A protein surface that mixes charged side chains with aromatic and aliphatic ones poses a chemical problem: a binder must cover the greasy parts without stranding polar groups away from water. Here that surface belongs to Gp25 from Voetvirus, and the binder is a nanobody.

Target sequence: MTTSDVAHRAVLFCKQNCGPCELTKEFVFAIRPQLTEYLTIMQKENHSALVEAYDLNLYPTLLVVDEYGHELQKIIGGKNVREHLVNILNTIRYNRNT

Starting nanobody: DVQLVESGGGSVQAGGSLRLSCAASGRTVSDMAIAWFRQAPGKEREFVVAILDALRITSYADSVKGRFTISVDNAKDTVYLQMNSLKPEDTAVYYCAAGVRVSRREEGYDYWGLGTQVTVSS

Structure prediction before any mutation:
Amino acid sequence: MTTSDVAHRAVLFCKQNCGPCELTKEFVFAIRPQLTEYLTIMQKENHSALVEAYDLNLYPTLLVVDEYGHELQKIIGGKNVREHLVNILNTIRYNRNT
Amino acid sequence: DVQLVESGGGSVQAGGSLRLSCAASGRTVSDMAIAWFRQAPGKEREFVVAILDALRITSYADSVKGRFTISVDNAKDTVYLQMNSLKPEDTAVYYCAAGVRVSRREEGYDYWGLGTQVTVSS
């Protein structure tokens, strides 16, 4: 049996020359791979259509979407992202198992 | 604005294969939800498949799972629909559509191509 659809996805948007982005990426790389499987990191400079579609203005920002790409949550700021990321990833993982 | 042009339609025998292309202009296809819908004569337009490649989201209609595969070529801003094991009931005009998020409903898509005819004979 294959997993046919992505249930929920977390995307960390970063920009160039962004200290809080670098600290947040370091935090992500320390998280267990089983949790970060559902996380993608993107540079805004390479994803202008997504930046426009989700109105992404400040960085880093963690965007959480449902299986269709609808915005569920937007967490702005490196400190806020680091405070919430593990709980968000656990929720995503739980939803994929149910 | 986004312009979508379908190509690759044609006639094949049942069991055959075709590959449809949807070329986009104006935006990176990987960052958009791109879908294929189809409409047979006298029927409502129906969902076939959608992809939002950047987020690794795909959704297939049950009637085409295992037979159809959607893929993206970002360098060419083109989405492909590989259709294998074609059946006469796959005969339809196939439309490419683009929007912000994946949806199985027509209303979820803001931009539409003019369609390409696929005919599968028994």

All structures and outcomes here are computed from models of the interface, not measured. Residues are numbered sequentially along each chain, not by an antibody scheme. Every change is in the binder, and each mutant is compared with the parent sequence, the best design so far.

Should Asp31 to Ile with Leu55 to Tyr be prioritized for synthesis?

Result: No, predicted binding falls sharply. In the parent sequence, Asp31 in CDR1 hydrogen-bonds to target His47 and lies against Leu50, while the backbone of Leu55 in CDR2 bonds to target Arg9. The mutant has no reliable pose, and either change could be responsible.

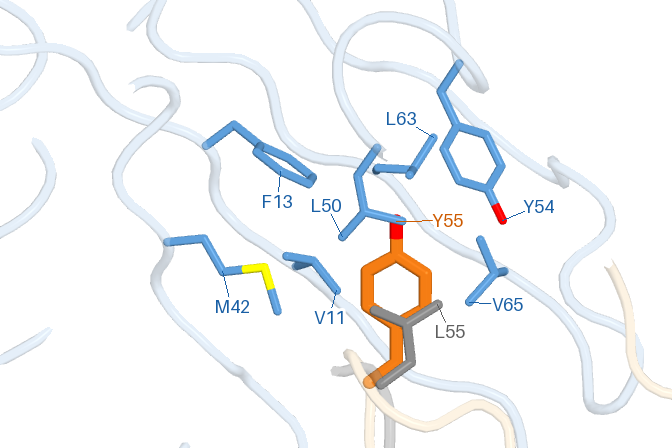
Leu55 to Tyr near target Val11, Leu50 and Tyr54, with the old side chain gray, the new one orange and target residues blue. Only one of the repeated predictions is pictured each time, with dashes for its possible hydrogen bonds; a bond that most other predictions lack is treated as absent in the text.

Good or bad for binding: Asp31 to Phe, Ala54 to Met and Ile57 to Leu?

Result: Very bad, by prediction. Ala54 in CDR2 only grazes target Met42 and Leu50, and Ile57 rests on target Glu67 and Tyr68. No convincing complex emerges, perhaps because Phe cannot replace the Asp31 hydrogen bond.

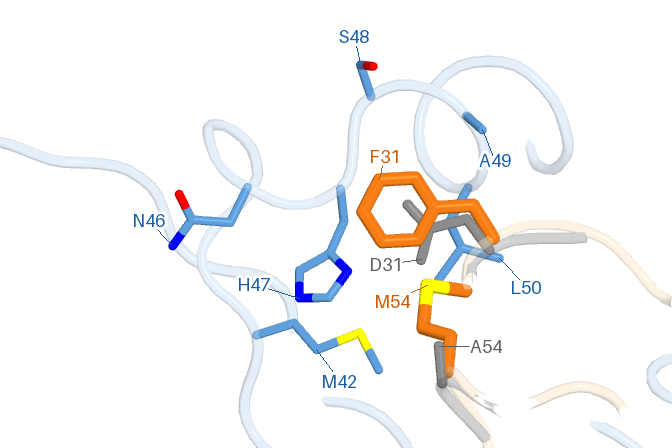
Asp31 to Phe and Ala54 to Met, overlaid on the parent pose near target Met42, His47 and Leu50.

Is Asp31 to Tyr, Leu55 to Arg and Val102 to Ile a gain-of-binding combination?

Result: No, a large loss is predicted. Val102 in CDR3 normally meets target Tyr68 through packing and a backbone-to-backbone hydrogen bond. The mutant's placement is uncertain, though Arg55 might be repelled by target Arg9.

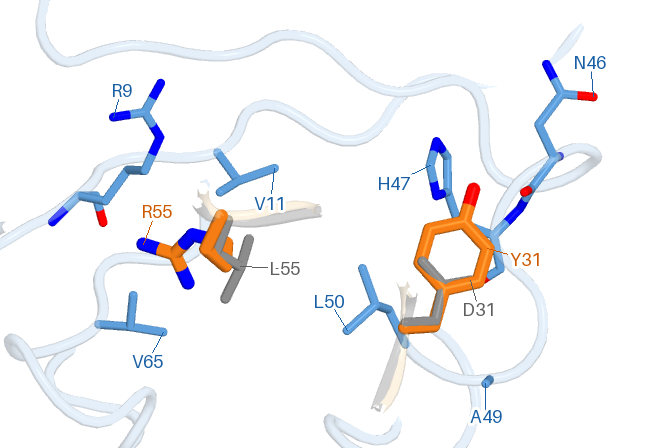
Asp31 to Tyr and Leu55 to Arg, overlaid on the parent pose near target Arg9, His47 and Leu50.

Does Ile57 to Leu alone gain or lose affinity?

Result: It gains predicted affinity and becomes the parent sequence. Leu57 keeps target Glu67 but leaves Tyr68, and binder Asp31 stops packing against target His47 while still hydrogen-bonding to it. These contacts do not explain the gain.

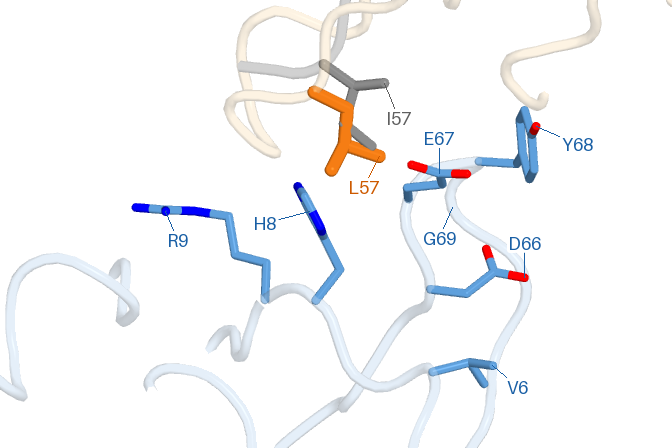
Ile57 to Leu near target Glu67 and Tyr68.

Asp31 to Ser, Arg56 to Asn and Val102 to Gln: good idea or bad idea?

Result: Bad idea; modelled binding drops steeply, with no settled pose. Asn56 removes a positive charge from beside target Arg9, but any relief may be outweighed by losing the Asp31 carboxylate or Val102's nonpolar contact with target Tyr68.

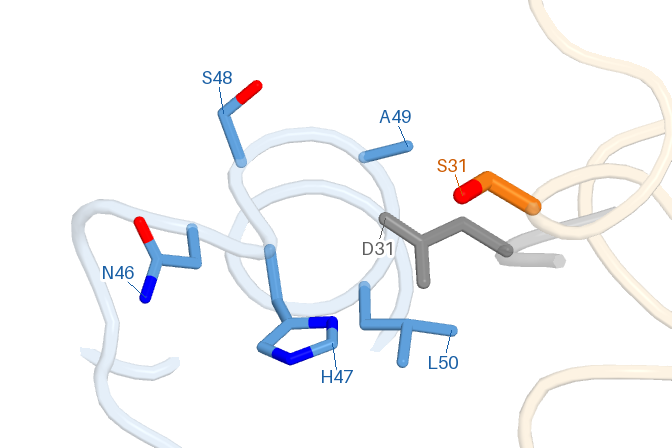
Asp31 to Ser near target His47 and Leu50.

Does Arg56 to Tyr with Leu57 to Phe deserve priority?

Result: No, expected binding is far weaker. Two rings replace the CDR2 side chains lying against target Arg9 and Glu67. The mutant cannot be placed reliably, so crowding is only a guess.

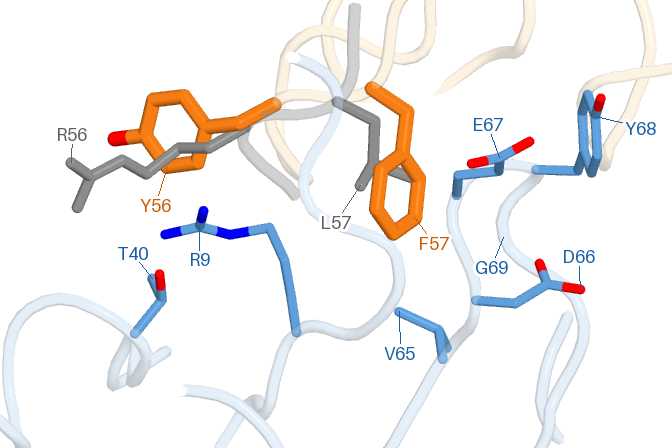
Arg56 to Tyr and Leu57 to Phe near target Arg9, Glu67 and Tyr68.

Is Asp31 to Val good or bad for binding?

Result: Bad, with a large predicted loss and no dependable pose. This lone change shows that position 31 matters. Val could suit target Leu50, but its side chain cannot hydrogen-bond to His47, suggesting that the carboxylate anchors CDR1.

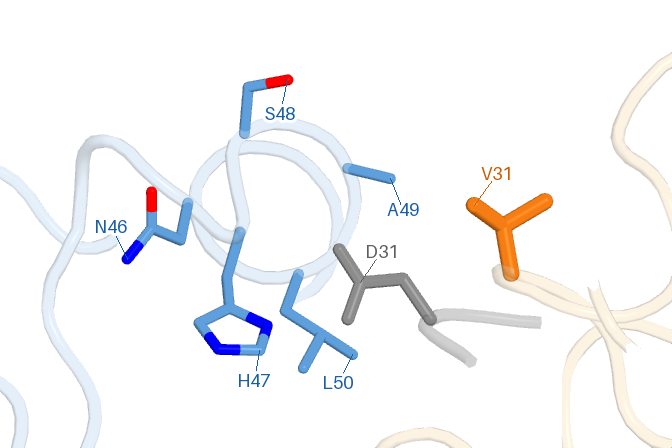
Asp31 to Val near target His47, Ala49 and Leu50.

Do Leu52 to Asn, Leu55 to Lys and Arg56 to Lys make a gain-of-binding mutant?

Result: No, it loses heavily in the prediction and finds no clear pose. Leu52 has no lasting target contact, but Leu55 now rests against target Tyr54. Lys55 would bring charge to that ring, while Lys56 keeps a like charge near target Arg9.

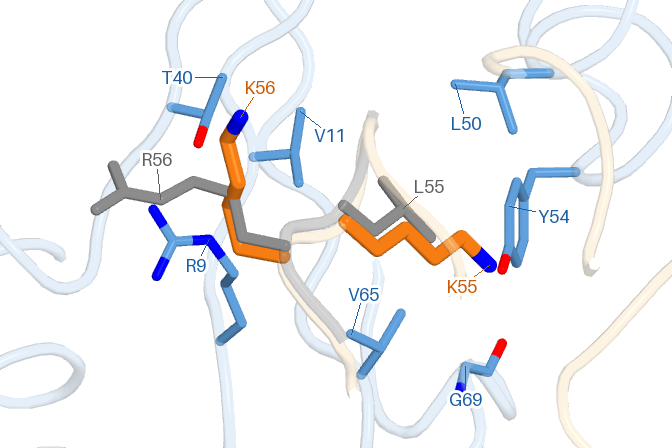
Leu55 to Lys and Arg56 to Lys, overlaid on the parent pose near target Arg9 and Tyr54.

Is affinity gained or lost with Ala54 to Leu and Val102 to Ile?

Result: Much predicted affinity is lost, and the pose is unresolved. Ala54 just brushes target Thr40, Met42 and Leu50. Leu may be too large there, although the accompanying change beside target Tyr68 prevents firm blame.

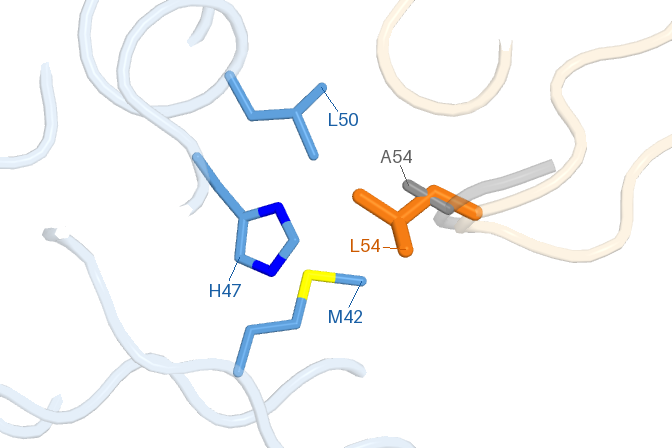
Ala54 to Leu near target Met42, His47 and Leu50.

Is Val102 to Ile with Arg104 to His a good idea?

Result: Yes, predicted affinity rises greatly, and both changes are kept. Ile102 preserves the backbone bond and packing with target Tyr68, while His104 settles against that residue, which Arg104 only skimmed. Together they probably cover the ring better. Ile102 is evidently tolerated here, adding suspicion to Leu54 in the previous mutant.

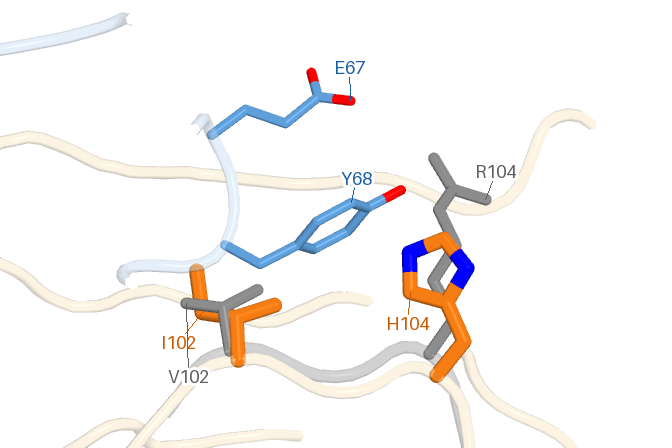
Val102 to Ile and Arg104 to His near target Glu67 and Tyr68.

Should Leu55 to Ile with Ile102 to Arg be prioritized?

Result: No, computed binding falls a long way. Leu55 engages target Arg9 and Tyr54, and Ile102 engages Tyr68. Earlier branching at 55 or a long charged chain at 102 could spoil the fit, but no trustworthy pose distinguishes them.

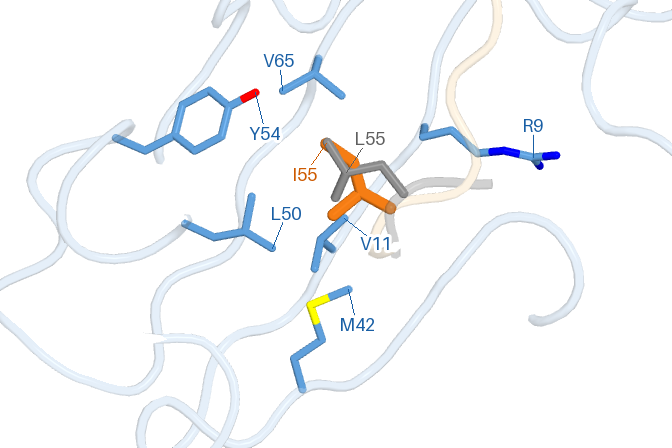
Leu55 to Ile near target Arg9, Val11 and Tyr54.

Good or bad for binding: Ser103 to Glu with Arg105 to Lys?

Result: Good, by prediction, and both carry forward. Neither old CDR3 residue contacts the target consistently. Glu103 hydrogen-bonds to target His70 and the Thr2 backbone, while Lys105 grazes Met1. Binder His104 also gains packing and a backbone hydrogen bond with target Thr2. The longer carboxylate plausibly helps secure the target's N-terminus, though neither change is tested alone.

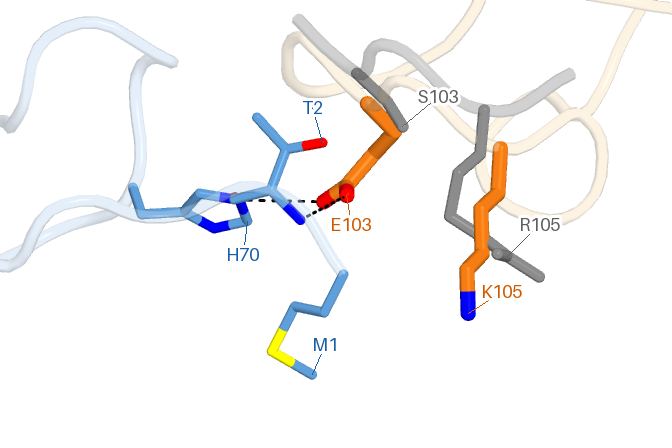
Ser103 to Glu and Arg105 to Lys near target Met1, Thr2 and His70.

Should Arg56 to Glu, Val100 to Lys and Arg101 to Phe count as a gain-of-binding set?

Result: Yes, it gains predicted binding and becomes the parent sequence. Glu56 turns a like-charge pairing with target Arg9 into a salt bridge. Lys100 touches target Ala53, as Val did. Phe101 gives up Arg's Gly69 contact and hydrogen bond to the Ala53 backbone, but stays against target Tyr54 and His70. Binder Arg27 gains a salt bridge to target Glu52, while Leu55 leaves Tyr54. Better charge matching is a likely contributor.

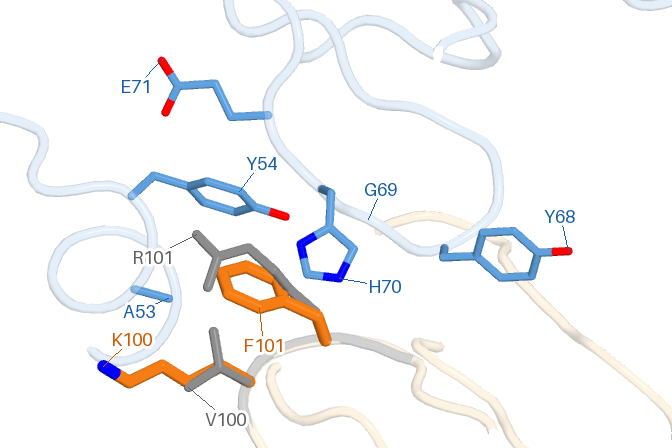
Val100 to Lys and Arg101 to Phe near target Ala53, Tyr54 and His70.

Does Ile102 to Leu gain or lose affinity?

Result: It loses a great deal in the model. Leu102 retains both interactions with target Tyr68, but binder Leu57, which has regained contact with that residue, loses it. Since the two side chains are isomers, shape appears to matter beyond hydrophobicity.

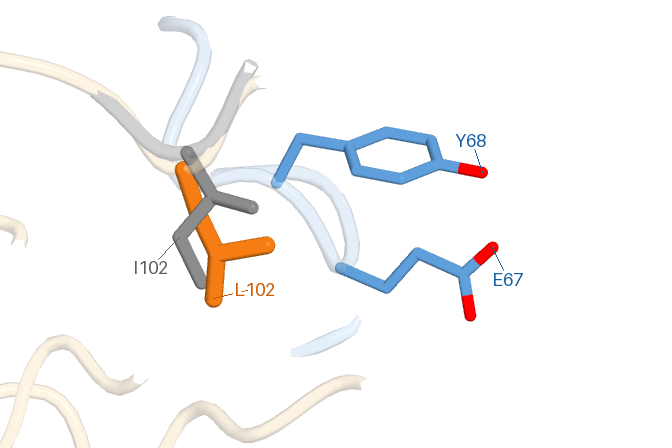
Ile102 to Leu near target Glu67 and Tyr68.

Leu55 to Phe, Phe101 to Leu and Ile102 to Val: good idea or bad idea?

Result: Bad idea; predicted binding plunges. Phe55 reaches target Val11, Leu50, Tyr54, Leu63 and Val65, but the backbone bond to Arg9 disappears. Leu101 and Val102 keep their predecessors' partners, while binder His104 leaves target Tyr68. The added hydrophobic contact apparently cannot offset the losses.

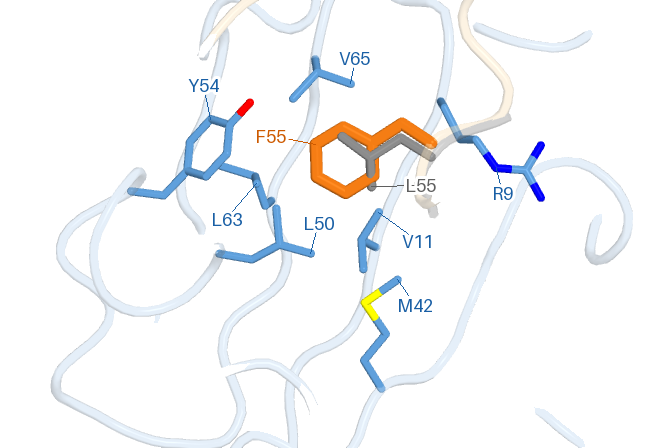
Leu55 to Phe near target Arg9, Val11, Leu50, Tyr54, Leu63 and Val65.

Is Ile102 to Val with Glu103 to His worth prioritizing?

Result: No, expected binding drops substantially. Val102 still holds target Tyr68, and binder Phe101 picks up Gly69. His103, however, keeps none of Glu's contacts with target Met1, Thr2 and His70. The lost hydrogen bonds probably matter, though the smaller Val may contribute.

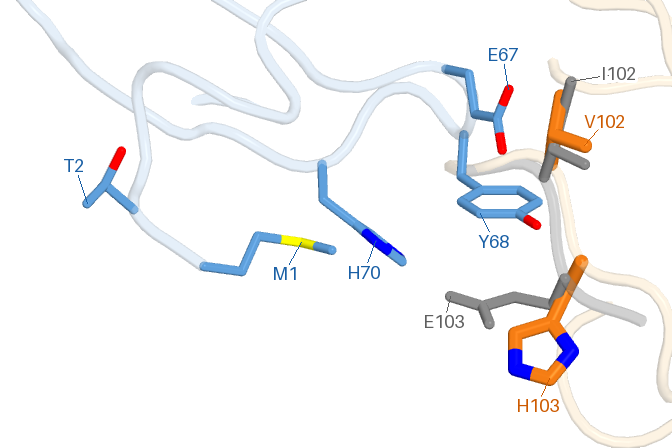
Ile102 to Val and Glu103 to His near target Thr2, Tyr68 and His70.

Are Phe101 to Leu and Ile102 to Thr good or bad for binding?

Result: Bad, by a wide predicted margin. Leu101 only brushes target Tyr54 and His70. Thr102 keeps the backbone pairing with target Tyr68 but trades packing for another hydrogen bond. Binder Leu57 also leaves Tyr68, although Leu55 regains target Tyr54. Thinner coverage of the rings may explain the loss.

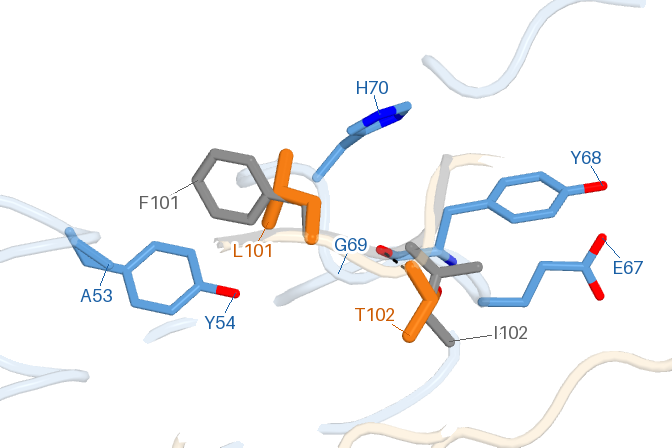
Phe101 to Leu and Ile102 to Thr near target Tyr54, Tyr68 and His70.

Do Arg27 to Ala, Asp31 to Thr and Ile102 to Arg yield a gain in binding?

Result: No, the predicted loss is large. Ala27 forfeits the salt bridge to target Glu52, and Thr31 touches Ala49 and Leu50 but abandons His47. Arg102 holds target Tyr68 and adds packing and a hydrogen bond to Glu67. Binder Leu55 and Phe101 gain target Tyr54 and Gly69 respectively, while Leu57 loses Tyr68. The additions seemingly cannot replace the CDR1 anchors.

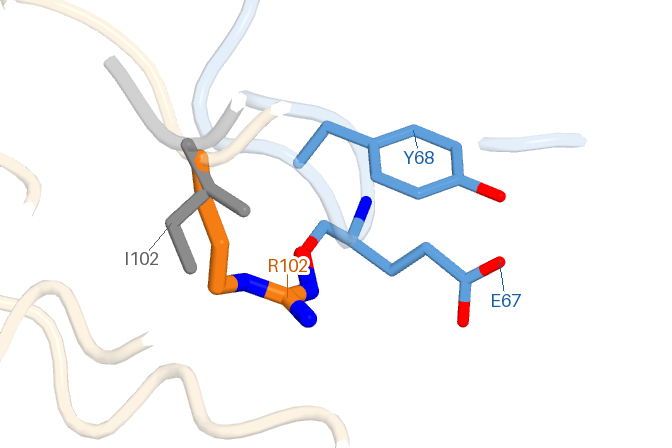
Ile102 to Arg near target Glu67 and Tyr68.

The best design carries Glu56, Leu57, Lys100, Phe101, Ile102, Glu103, His104 and Lys105. It has a confidently modelled interface and is predicted to bind far better than the starting nanobody.

Final sequence: DVQLVESGGGSVQAGGSLRLSCAASGRTVSDMAIAWFRQAPGKEREFVVAILDALELTSYADSVKGRFTISVDNAKDTVYLQMNSLKPEDTAVYYCAAGKFIEHKEEGYDYWGLGTQVTVSS

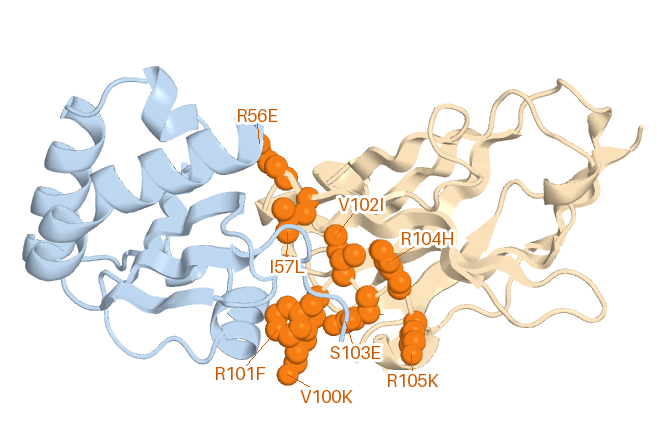
The final complex, with the target pale blue, the binder pale orange and side chains that differ from the start as orange spheres.

The predictions favor acidic binder residues at three places: Asp31 for target His47, Glu56 for Arg9, and Glu103 for Thr2 and His70. Binder Arg27 supplies the opposite charge for target Glu52. They also favor surrounding target Tyr68 with Leu57, His104 and the backbone-paired Ile102, and setting aromatic Phe101 against target Tyr54 and His70. The strongest evidence comes from single changes, which support Asp31, Leu57 and Ile102; the rest is inferred from combinations.

The models argue against replacing Asp31, enlarging Ala54, disturbing Leu55 and its backbone bond to target Arg9, or reshaping Ile102. They favor matched charges and closely fitted side chains over simply adding hydrophobic bulk.